# Shaping a nanobody against a Shimia DUF1127 protein

Our target is a DUF1127 domain-containing protein from unclassified Shimia.

Target sequence: MAYAANSAPVAAPKASGFSAFIANLAERLRQYRVYRETYNELSALSDRELNDLGLSRSMIRRLAIEASQDA

Starting nanobody, numbered sequentially along the chain: QVQLVESGGALVQPGGSLRLSCAASGFTISYRVARWYRQAPGKEREWVAGMIPGGSRISYEDSVKGRFTISRDDARNTVYLQMNSLKPEDTAVYYCNVLRGGQYWGQGTQVTVSS

Here is the predicted structure of the unmutated complex.
């Protein structure tokens, strides 16, 4: 019979599983914030400012996605 | 409060080197667009170098390519401009610029290249 053993080991993995779920959700929200901010900031630049950086407006979405994944 | 502080400007001889620093406080620069500008007396402020988050896209104004290097240290929340092979025409006040829901500017640091 494993009545005493059933309670102790399950608590740590369960707490870790729920904490990992919350951490994953928080990370996705952080990535979305980085994406949105980067997209908006690059979109507000003039064409000259984008050209200085070697960018075109067609690149902004991809760059914002990349920033969200690297940040 | 959000603040950018440039440092490292000095008087140097032609051919010399300087490293400028732009320390950010009140926000994290790690995924921001960072740029260096300069303004010589009687001239308009001009773009020098820039970097964007993600990947390795870095760009330079033609006259400084191969001599200047922009970099970022996220742990120190600081952007750098390494300036080598300095010329008298590089004399200017150098400004750091960071995009964060708008543009933020430092106060500038004076670089003078004179024999």

Every structure and binding effect we discuss comes from computational prediction, not from a laboratory measurement.

## 1. Arg32 to Trp and Arg57 to Ser

The binder's Arg32, in CDR1, forms salt bridges with target Glu37 and Glu41. Its Arg57, in CDR2, lies against target Leu55, near the like-charged Arg62.

Per the model, these mutations probably lower affinity sharply, so the starting design stays our parent. No reliable complex emerges. Tryptophan cannot pair with the glutamates' charges, which may be the trouble.

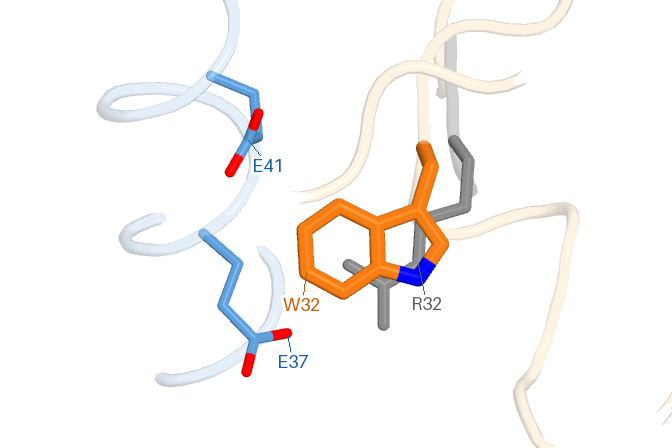
Arg32 to Trp beside Glu37 and Glu41, with the old side chain gray, the new one orange and target residues blue. Throughout, dashed lines are the polar contacts of just the one model drawn; the text counts only contacts that most of the models share.

## 2. Leu99 to Tyr and Arg100 to Tyr

Now to CDR3, where Leu99 rests on target Glu41 and Leu45, and Arg100 only grazes Glu41.

We can class this mutant as affinity-reducing in the prediction, and we keep the parent. Tyr99 shifts to target Ala44, while Tyr100 stays peripheral. Binder Arg35 loses target Leu53, and binder Gly101 loses its backbone hydrogen bond to Glu41. Perhaps the added bulk displaces the loop.

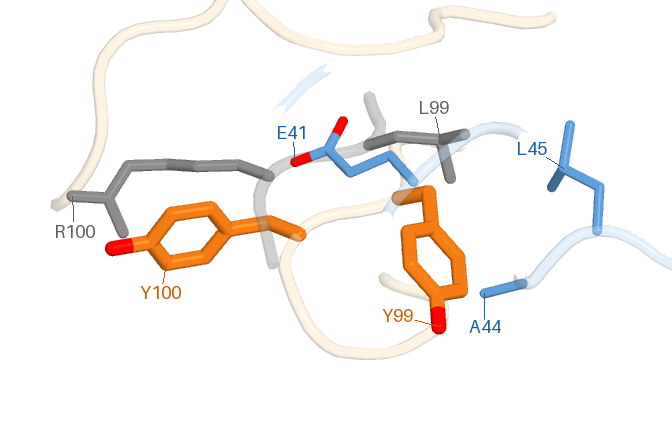
Leu99 to Tyr and Arg100 to Tyr near target Glu41, Ala44 and Leu45.

## 3. Ile52 to Tyr and Arg57 to Asp

Ile52, in CDR2, sits against target Leu53, Leu55 and Leu63, and Arg57 shares Leu55.

The variant's predicted grip loosens greatly, and the parent stands. The model cannot place it with confidence. Tyrosine may crowd the leucines, and aspartate is a poor partner for a greasy surface.

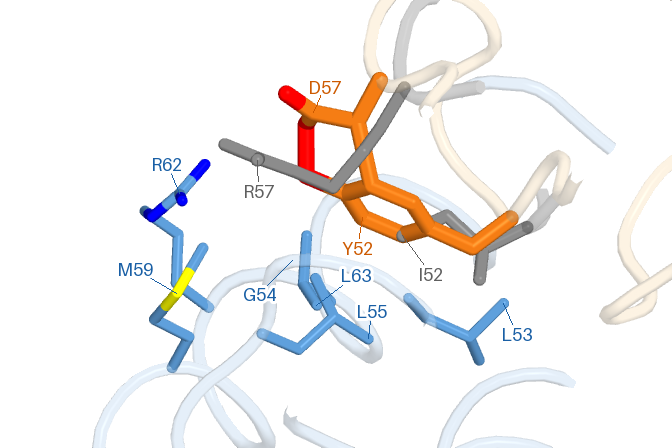
Ile52 to Tyr and Arg57 to Asp near target Leu53, Leu55, Arg62 and Leu63.

## 4. Arg57 to Ser and Gly101 to Arg

Arg57 leans on target Leu55, while Gly101 hydrogen-bonds through its backbone to target Glu41.

Predicted binding probably deteriorates, so neither mutation is kept. Arg101 retains that bond and adds a salt bridge to target Glu37, but Ser57 finds no consistent partner. The new charge pair may not repay the lost packing.

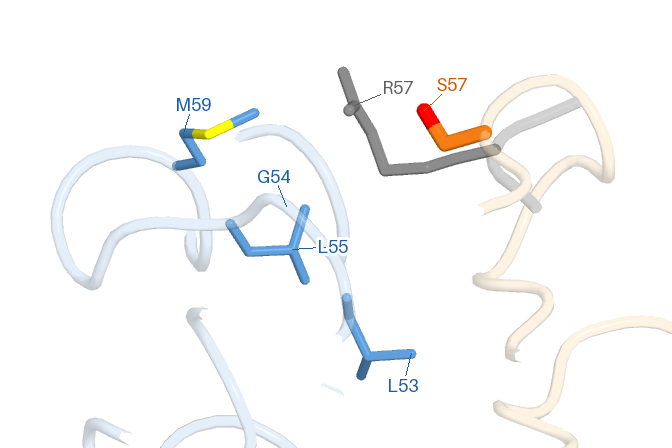
Arg57 to Ser beside target Leu53, Leu55 and Met59.

## 5. Arg57 to Trp and Arg100 to Tyr

Recall that Arg57 touches target Leu55 with Arg62 close by, and Arg100 merely brushes target Glu41.

This pair is likely an improvement, the model says, and it becomes the parent. Trp57 covers target Leu55 and Met59 and hydrogen-bonds to the backbone of Leu53. Tyr100 still hardly meets the target. A broad, uncharged ring plausibly suits this hydrophobic patch and relieves repulsion from Arg62, though we cannot separate the mutations' contributions.

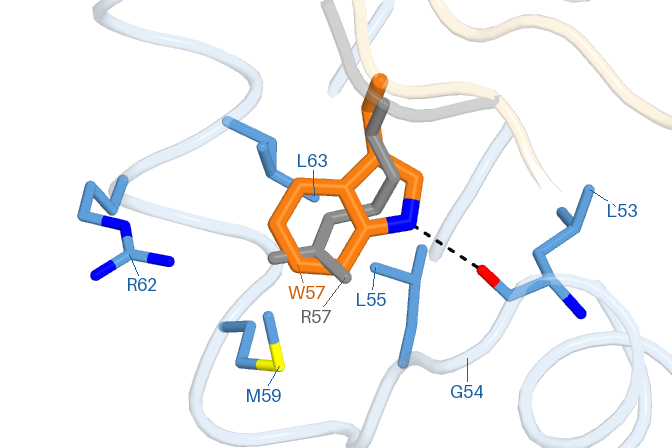
Arg57 to Trp among target Leu53, Leu55, Met59 and Arg62.

## 6. Gly55 to Phe and Leu99 to Tyr

Gly55, in CDR2, makes a backbone hydrogen bond to target Asp70. Leu99 lies on target Glu41 and Leu45.

This binder is predicted to stick far worse than the parent, which we retain. Phe55 has no lasting contact, and Tyr99 trades Leu45 for target Ala44. Binder Arg32 gains packing against Glu41, but binder Arg35 and Ile52 lose their leucine contacts. The rings may be pushing the binder out of its seat.

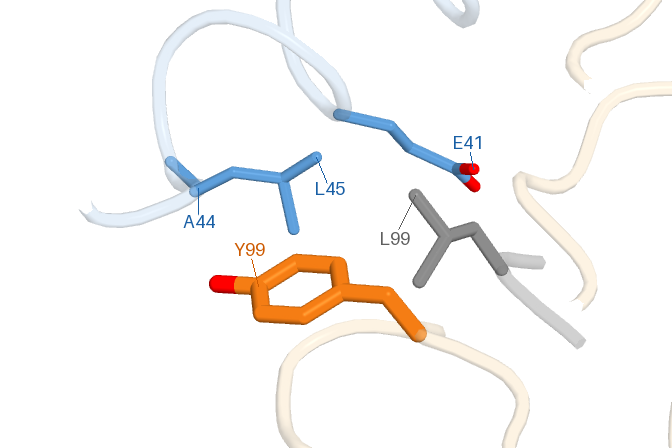
Leu99 to Tyr beside target Glu41, Ala44 and Leu45.

## 7. Arg32 to Glu and Gly54 to Lys

Arg32 pairs with target Glu37 and Glu41, while Gly54, in CDR2, skims target Glu66, Ala67 and Asp70.

The model suggests that affinity falls steeply, and the parent stays. There is no trustworthy arrangement to inspect, but a glutamate facing other glutamates would presumably turn attraction into repulsion.

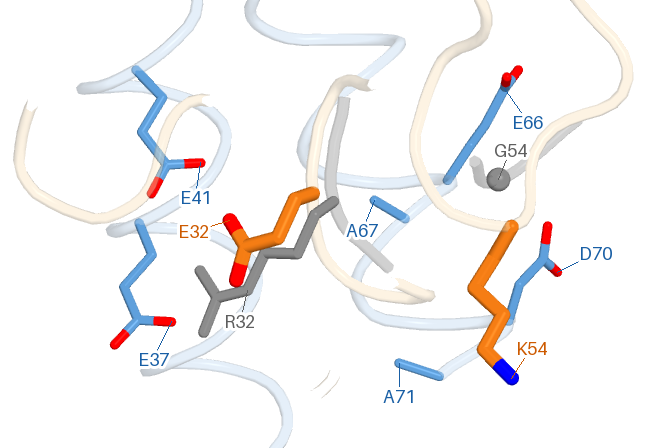
Arg32 to Glu and Gly54 to Lys, overlaid on the parent's pose, near target Glu37, Glu41, Glu66 and Asp70.

## 8. Ile52 to Val and Tyr100 to Arg

In this parent, Ile52 contacts target Leu53 and Leu55, and Tyr100 sits at the fringe of target Glu41.

The prediction classes this mutant as affinity-reducing, so we leave it behind. Val52 only just reaches target Leu42 and Leu55. Arg100 gains a salt bridge with Glu41 and lies along target Asn40 and Ala44, yet binder Tyr31, Arg35 and Leu99 each give up packing. The local gain may cost fit elsewhere.

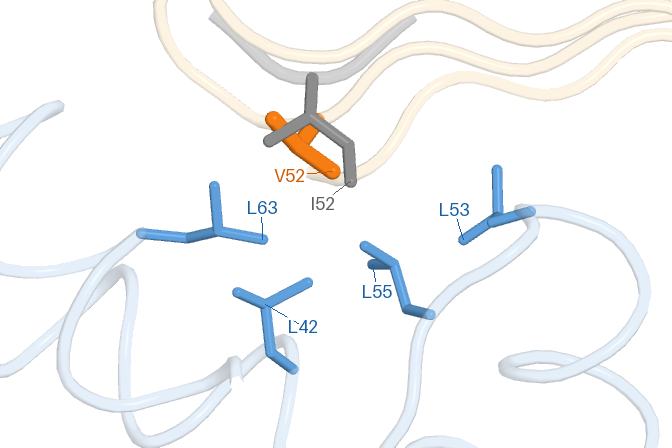
Ile52 to Val among target Leu42, Leu53, Leu55 and Leu63.

## 9. Gly50 to Thr and Ile52 to Leu

Both positions are in CDR2. Gly50 lightly touches target Leu53, and Ile52 nestles against Leu53 and Leu55.

The computed grip loosens drastically, leaving the parent unchanged. No dependable binding mode appears. Threonine adds bulk and leucine moves a branch outward, and this spot may have no room for one or both.

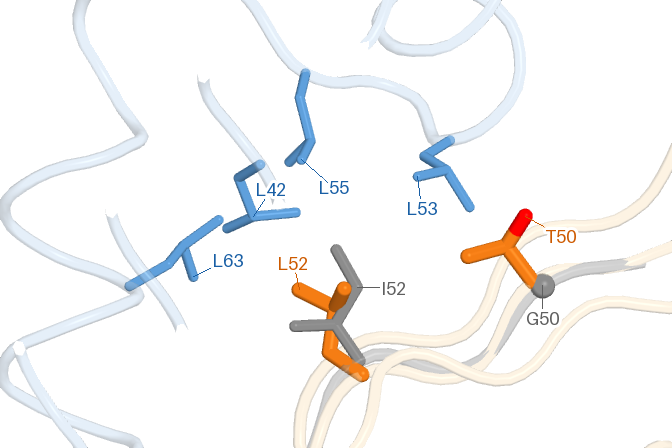
Gly50 to Thr and Ile52 to Leu, overlaid on the parent's pose, near target Leu42, Leu53 and Leu55.

## 10. Gly55 to Ala and Leu99 to Phe

Gly55 supplies the backbone bond to target Asp70, and Leu99 covers target Glu41 and Leu45.

Modelled binding deteriorates, and we keep the parent. Phe99 holds those partners and adds target Ala44, but Ala55 loses its hydrogen bond, as does binder Gly101. Binder Tyr31 shifts its packing from target Ala71 to Glu37. Even a methyl group at position 55 may disturb the backbone's approach.

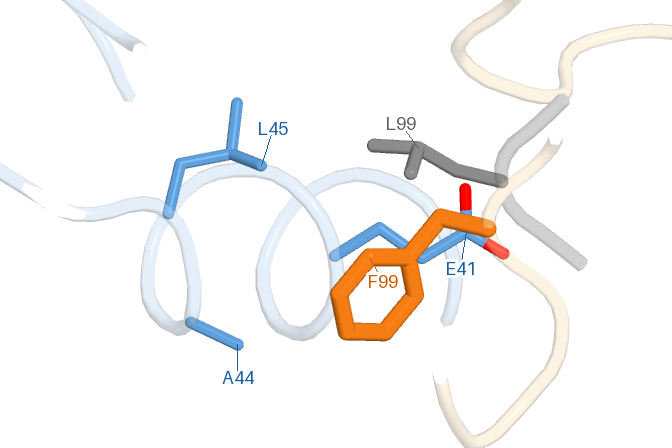
Leu99 to Phe beside target Glu41, Ala44 and Leu45.

## 11. Ile52 to Leu and Pro53 to Ile

Ile52 meets target Leu53 and Leu55, while its CDR2 neighbor Pro53 makes glancing contact with target Ala67.

This pair is likely a major setback for predicted binding, and the parent remains. The model settles on no credible complex. Leucine's shape may be unsuitable, or the loop may need proline's rigidity.

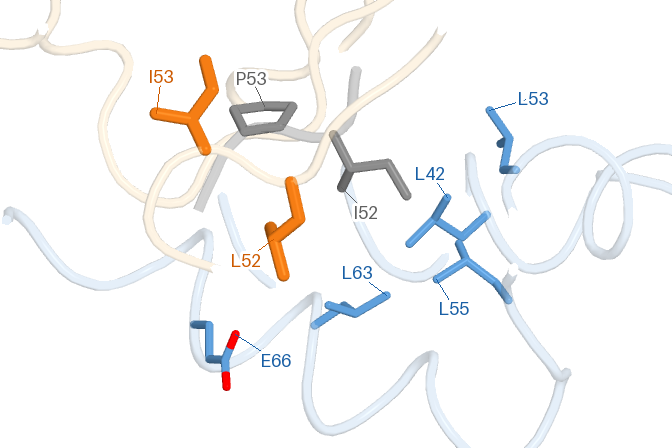
Ile52 to Leu and Pro53 to Ile near target Leu53, Leu55, Leu63 and Glu66.

## 12. Tyr31 to His and Ile52 to Val

Tyr31, in CDR1, touches target Val34 and Ala71 and hydrogen-bonds to Glu37. Ile52 rests on target Leu53 and Leu55.

This binder is expected to stick better than the parent, and it takes over that role. His31 keeps Val34 and the Glu37 bond, letting go of Ala71. Val52 now engages target Leu42 as well as Leu53 and Leu55. Smaller residues may allow a closer fit. But valine sat loosely in step 8, so its value seems to depend on context.

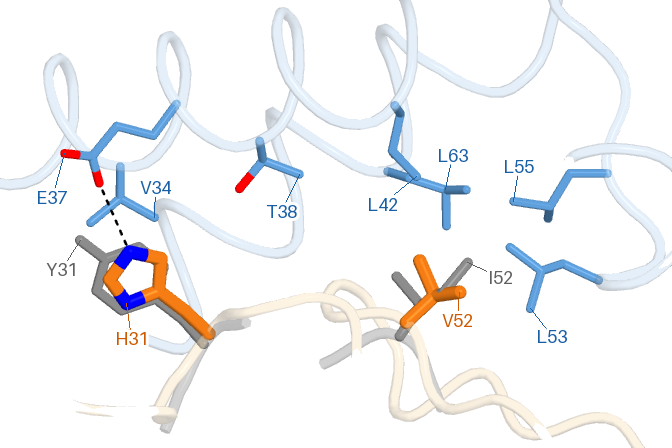
Tyr31 to His and Ile52 to Val near target Val34, Glu37, Leu42, Leu53 and Leu55.

## 13. Arg32 to Lys and Trp57 to Arg

Arg32 bridges target Glu37 and Glu41. Trp57 spans target Leu55 and Met59 and bonds to the Leu53 backbone.

According to the model, these mutations probably cut affinity severely, so neither goes forward. Lys32 pairs only with Glu37, Arg57 scarcely touches the hydrophobic patch, and the binder's framework Trp47 loses Leu53. Charge alone seems insufficient at position 32, where arginine's broad tip can reach both glutamates.

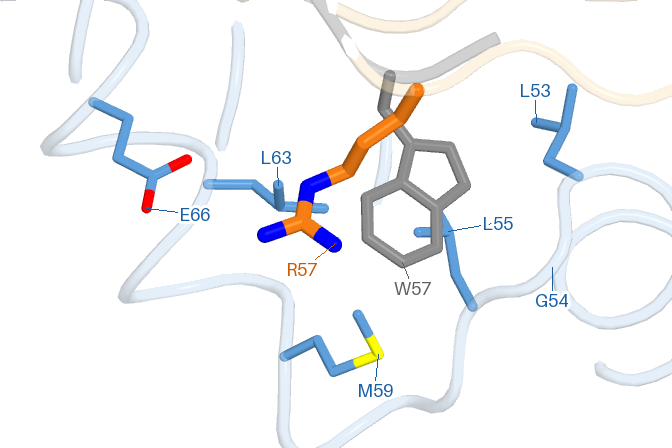
Trp57 to Arg near target Leu53, Leu55, Met59 and Leu63.

## 14. Arg32 to His and Gly101 to Ser

Both binder residues hold target Glu41, Gly101 through its backbone and Arg32 through a salt bridge. Arg32 also pairs with target Glu37.

This mutant's predicted class is strongly affinity-reducing, and the parent stays. His32 touches and hydrogen-bonds to Glu41 but forms no salt bridge, and Ser101 loses the backbone bond. Binder Trp57 gains target Leu63, while binder Pro53 leaves Ala67. Short, mostly neutral histidine probably cannot stand in for arginine.

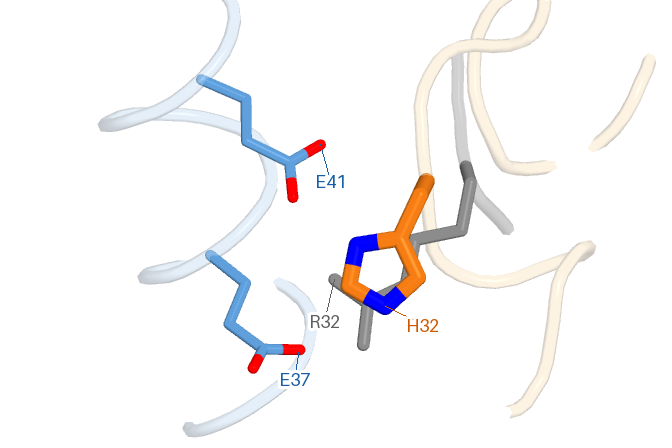
Arg32 to His beside target Glu37 and Glu41.

## 15. His31 to Tyr and Arg35 to Val

His31 contacts target Val34 and Glu37. Arg35, also in CDR1, forms a salt bridge with target Glu49 and lies against Leu53.

The variant's modelled grip loosens dramatically, so we stay with the parent. No convincing complex forms. Earlier parents tolerated Tyr31, which casts suspicion on the loss of Arg35's charge and reach.

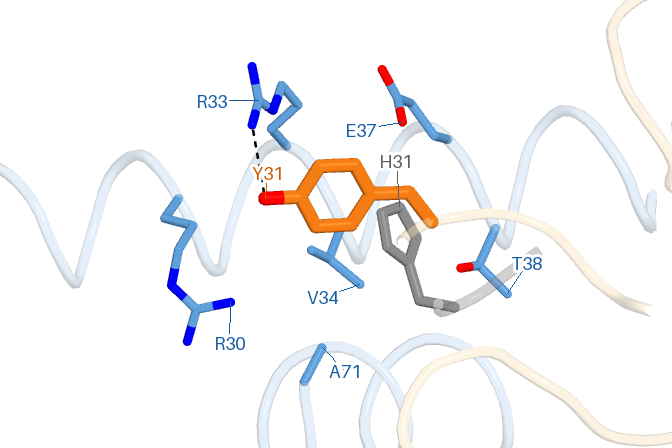
His31 to Tyr near target Val34, Glu37, Thr38 and Ala71.

## 16. Arg35 to Tyr and Ser59 to Leu

Arg35 engages target Glu49 and Leu53. Ser59, in CDR2, touches that same leucine and hydrogen-bonds to its backbone.

Predicted binding deteriorates badly, and the parent holds. The binder's position becomes uncertain. Tyrosine cannot make the salt bridge, nor leucine a side-chain hydrogen bond, so either could be responsible.

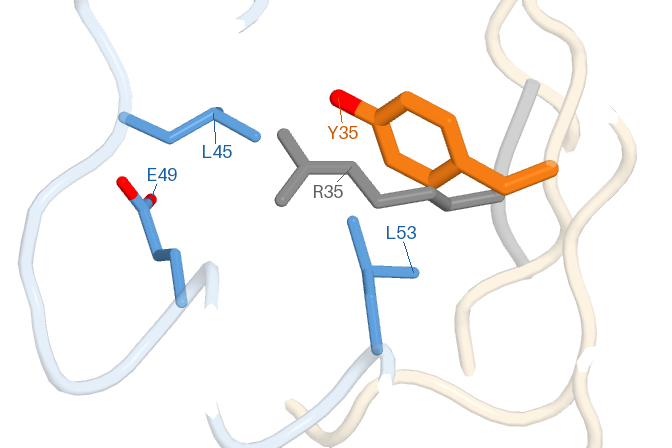
Arg35 to Tyr beside target Leu45, Glu49 and Leu53.

## 17. Gly55 to Pro and Tyr100 to Glu

Gly55 bonds to target Asp70 through its backbone, and Tyr100 only brushes target Glu41.

The model marks this pair as a likely large setback, and we discard it. Pro55 rests on target Glu66 but has no backbone NH to offer Asp70. Glu100 stays peripheral, though its charge may repel Glu41.

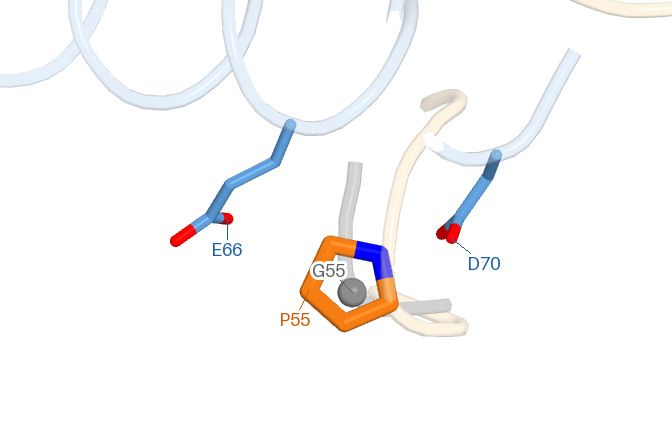
Gly55 to Pro beside target Glu66 and Asp70.

## 18. His31 to Ile and Tyr100 to Asn

His31 lies on target Val34 and hydrogen-bonds to Glu37, while Tyr100 remains marginal at target Glu41.

This binder is predicted to stick much worse than the parent, which we keep. Ile31 makes only faint contacts, and binder Pro53 loses target Ala67. The missing Glu37 bond may matter. Asn100 is as marginal as tyrosine, so the contacts leave its role unexplained.

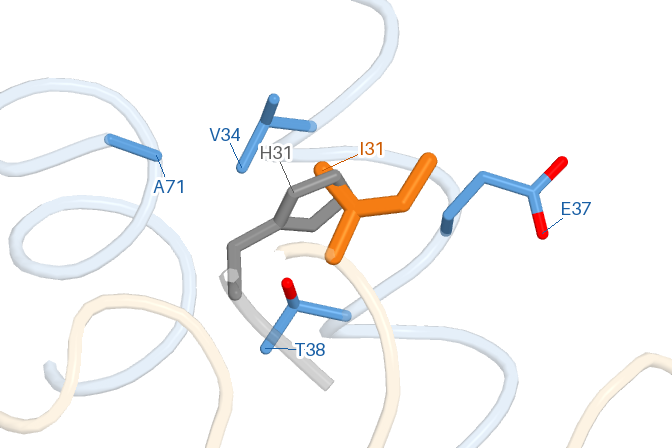
His31 to Ile near target Val34, Glu37, Thr38 and Ala71.

## What this target wants

Our best design comes from step 12 and carries Tyr31 to His, Ile52 to Val, Arg57 to Trp and Arg100 to Tyr. It is predicted to bind far better than the start, with moderate confidence in the interface.

Final sequence: QVQLVESGGALVQPGGSLRLSCAASGFTISHRVARWYRQAPGKEREWVAGMVPGGSWISYEDSVKGRFTISRDDARNTVYLQMNSLKPEDTAVYYCNVLYGGQYWGQGTQVTVSS

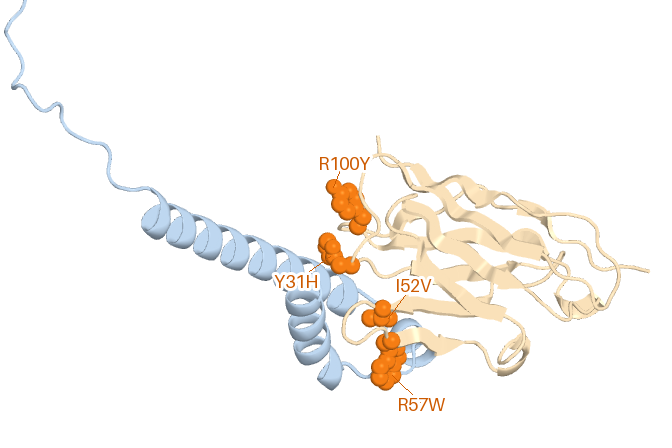
The final complex, with the target pale blue, the binder pale orange and the mutated side chains as orange spheres.

Bearing in mind that mutations always came in pairs, what do the predictions favor? Facing the target's glutamates, they favor arginine at binder position 32 for Glu37 and Glu41, arginine at 35 for Glu49, and a hydrogen-bonding ring at 31 for Glu37. Against the target's leucines and Met59, they favor a compact, beta-branched residue at 52, tryptophan at 57 and leucine at 99. Ser59 and Gly101 supply hydrogen bonds worth preserving, as does Gly55 to target Asp70. Tyrosine is preferred at 100, without a clear structural reason.

They argue against replacing the CDR1 arginines, even with lysine at 32, against aromatic bulk at 52 or 99, against small polar residues at 57, and against giving position 55 a side chain.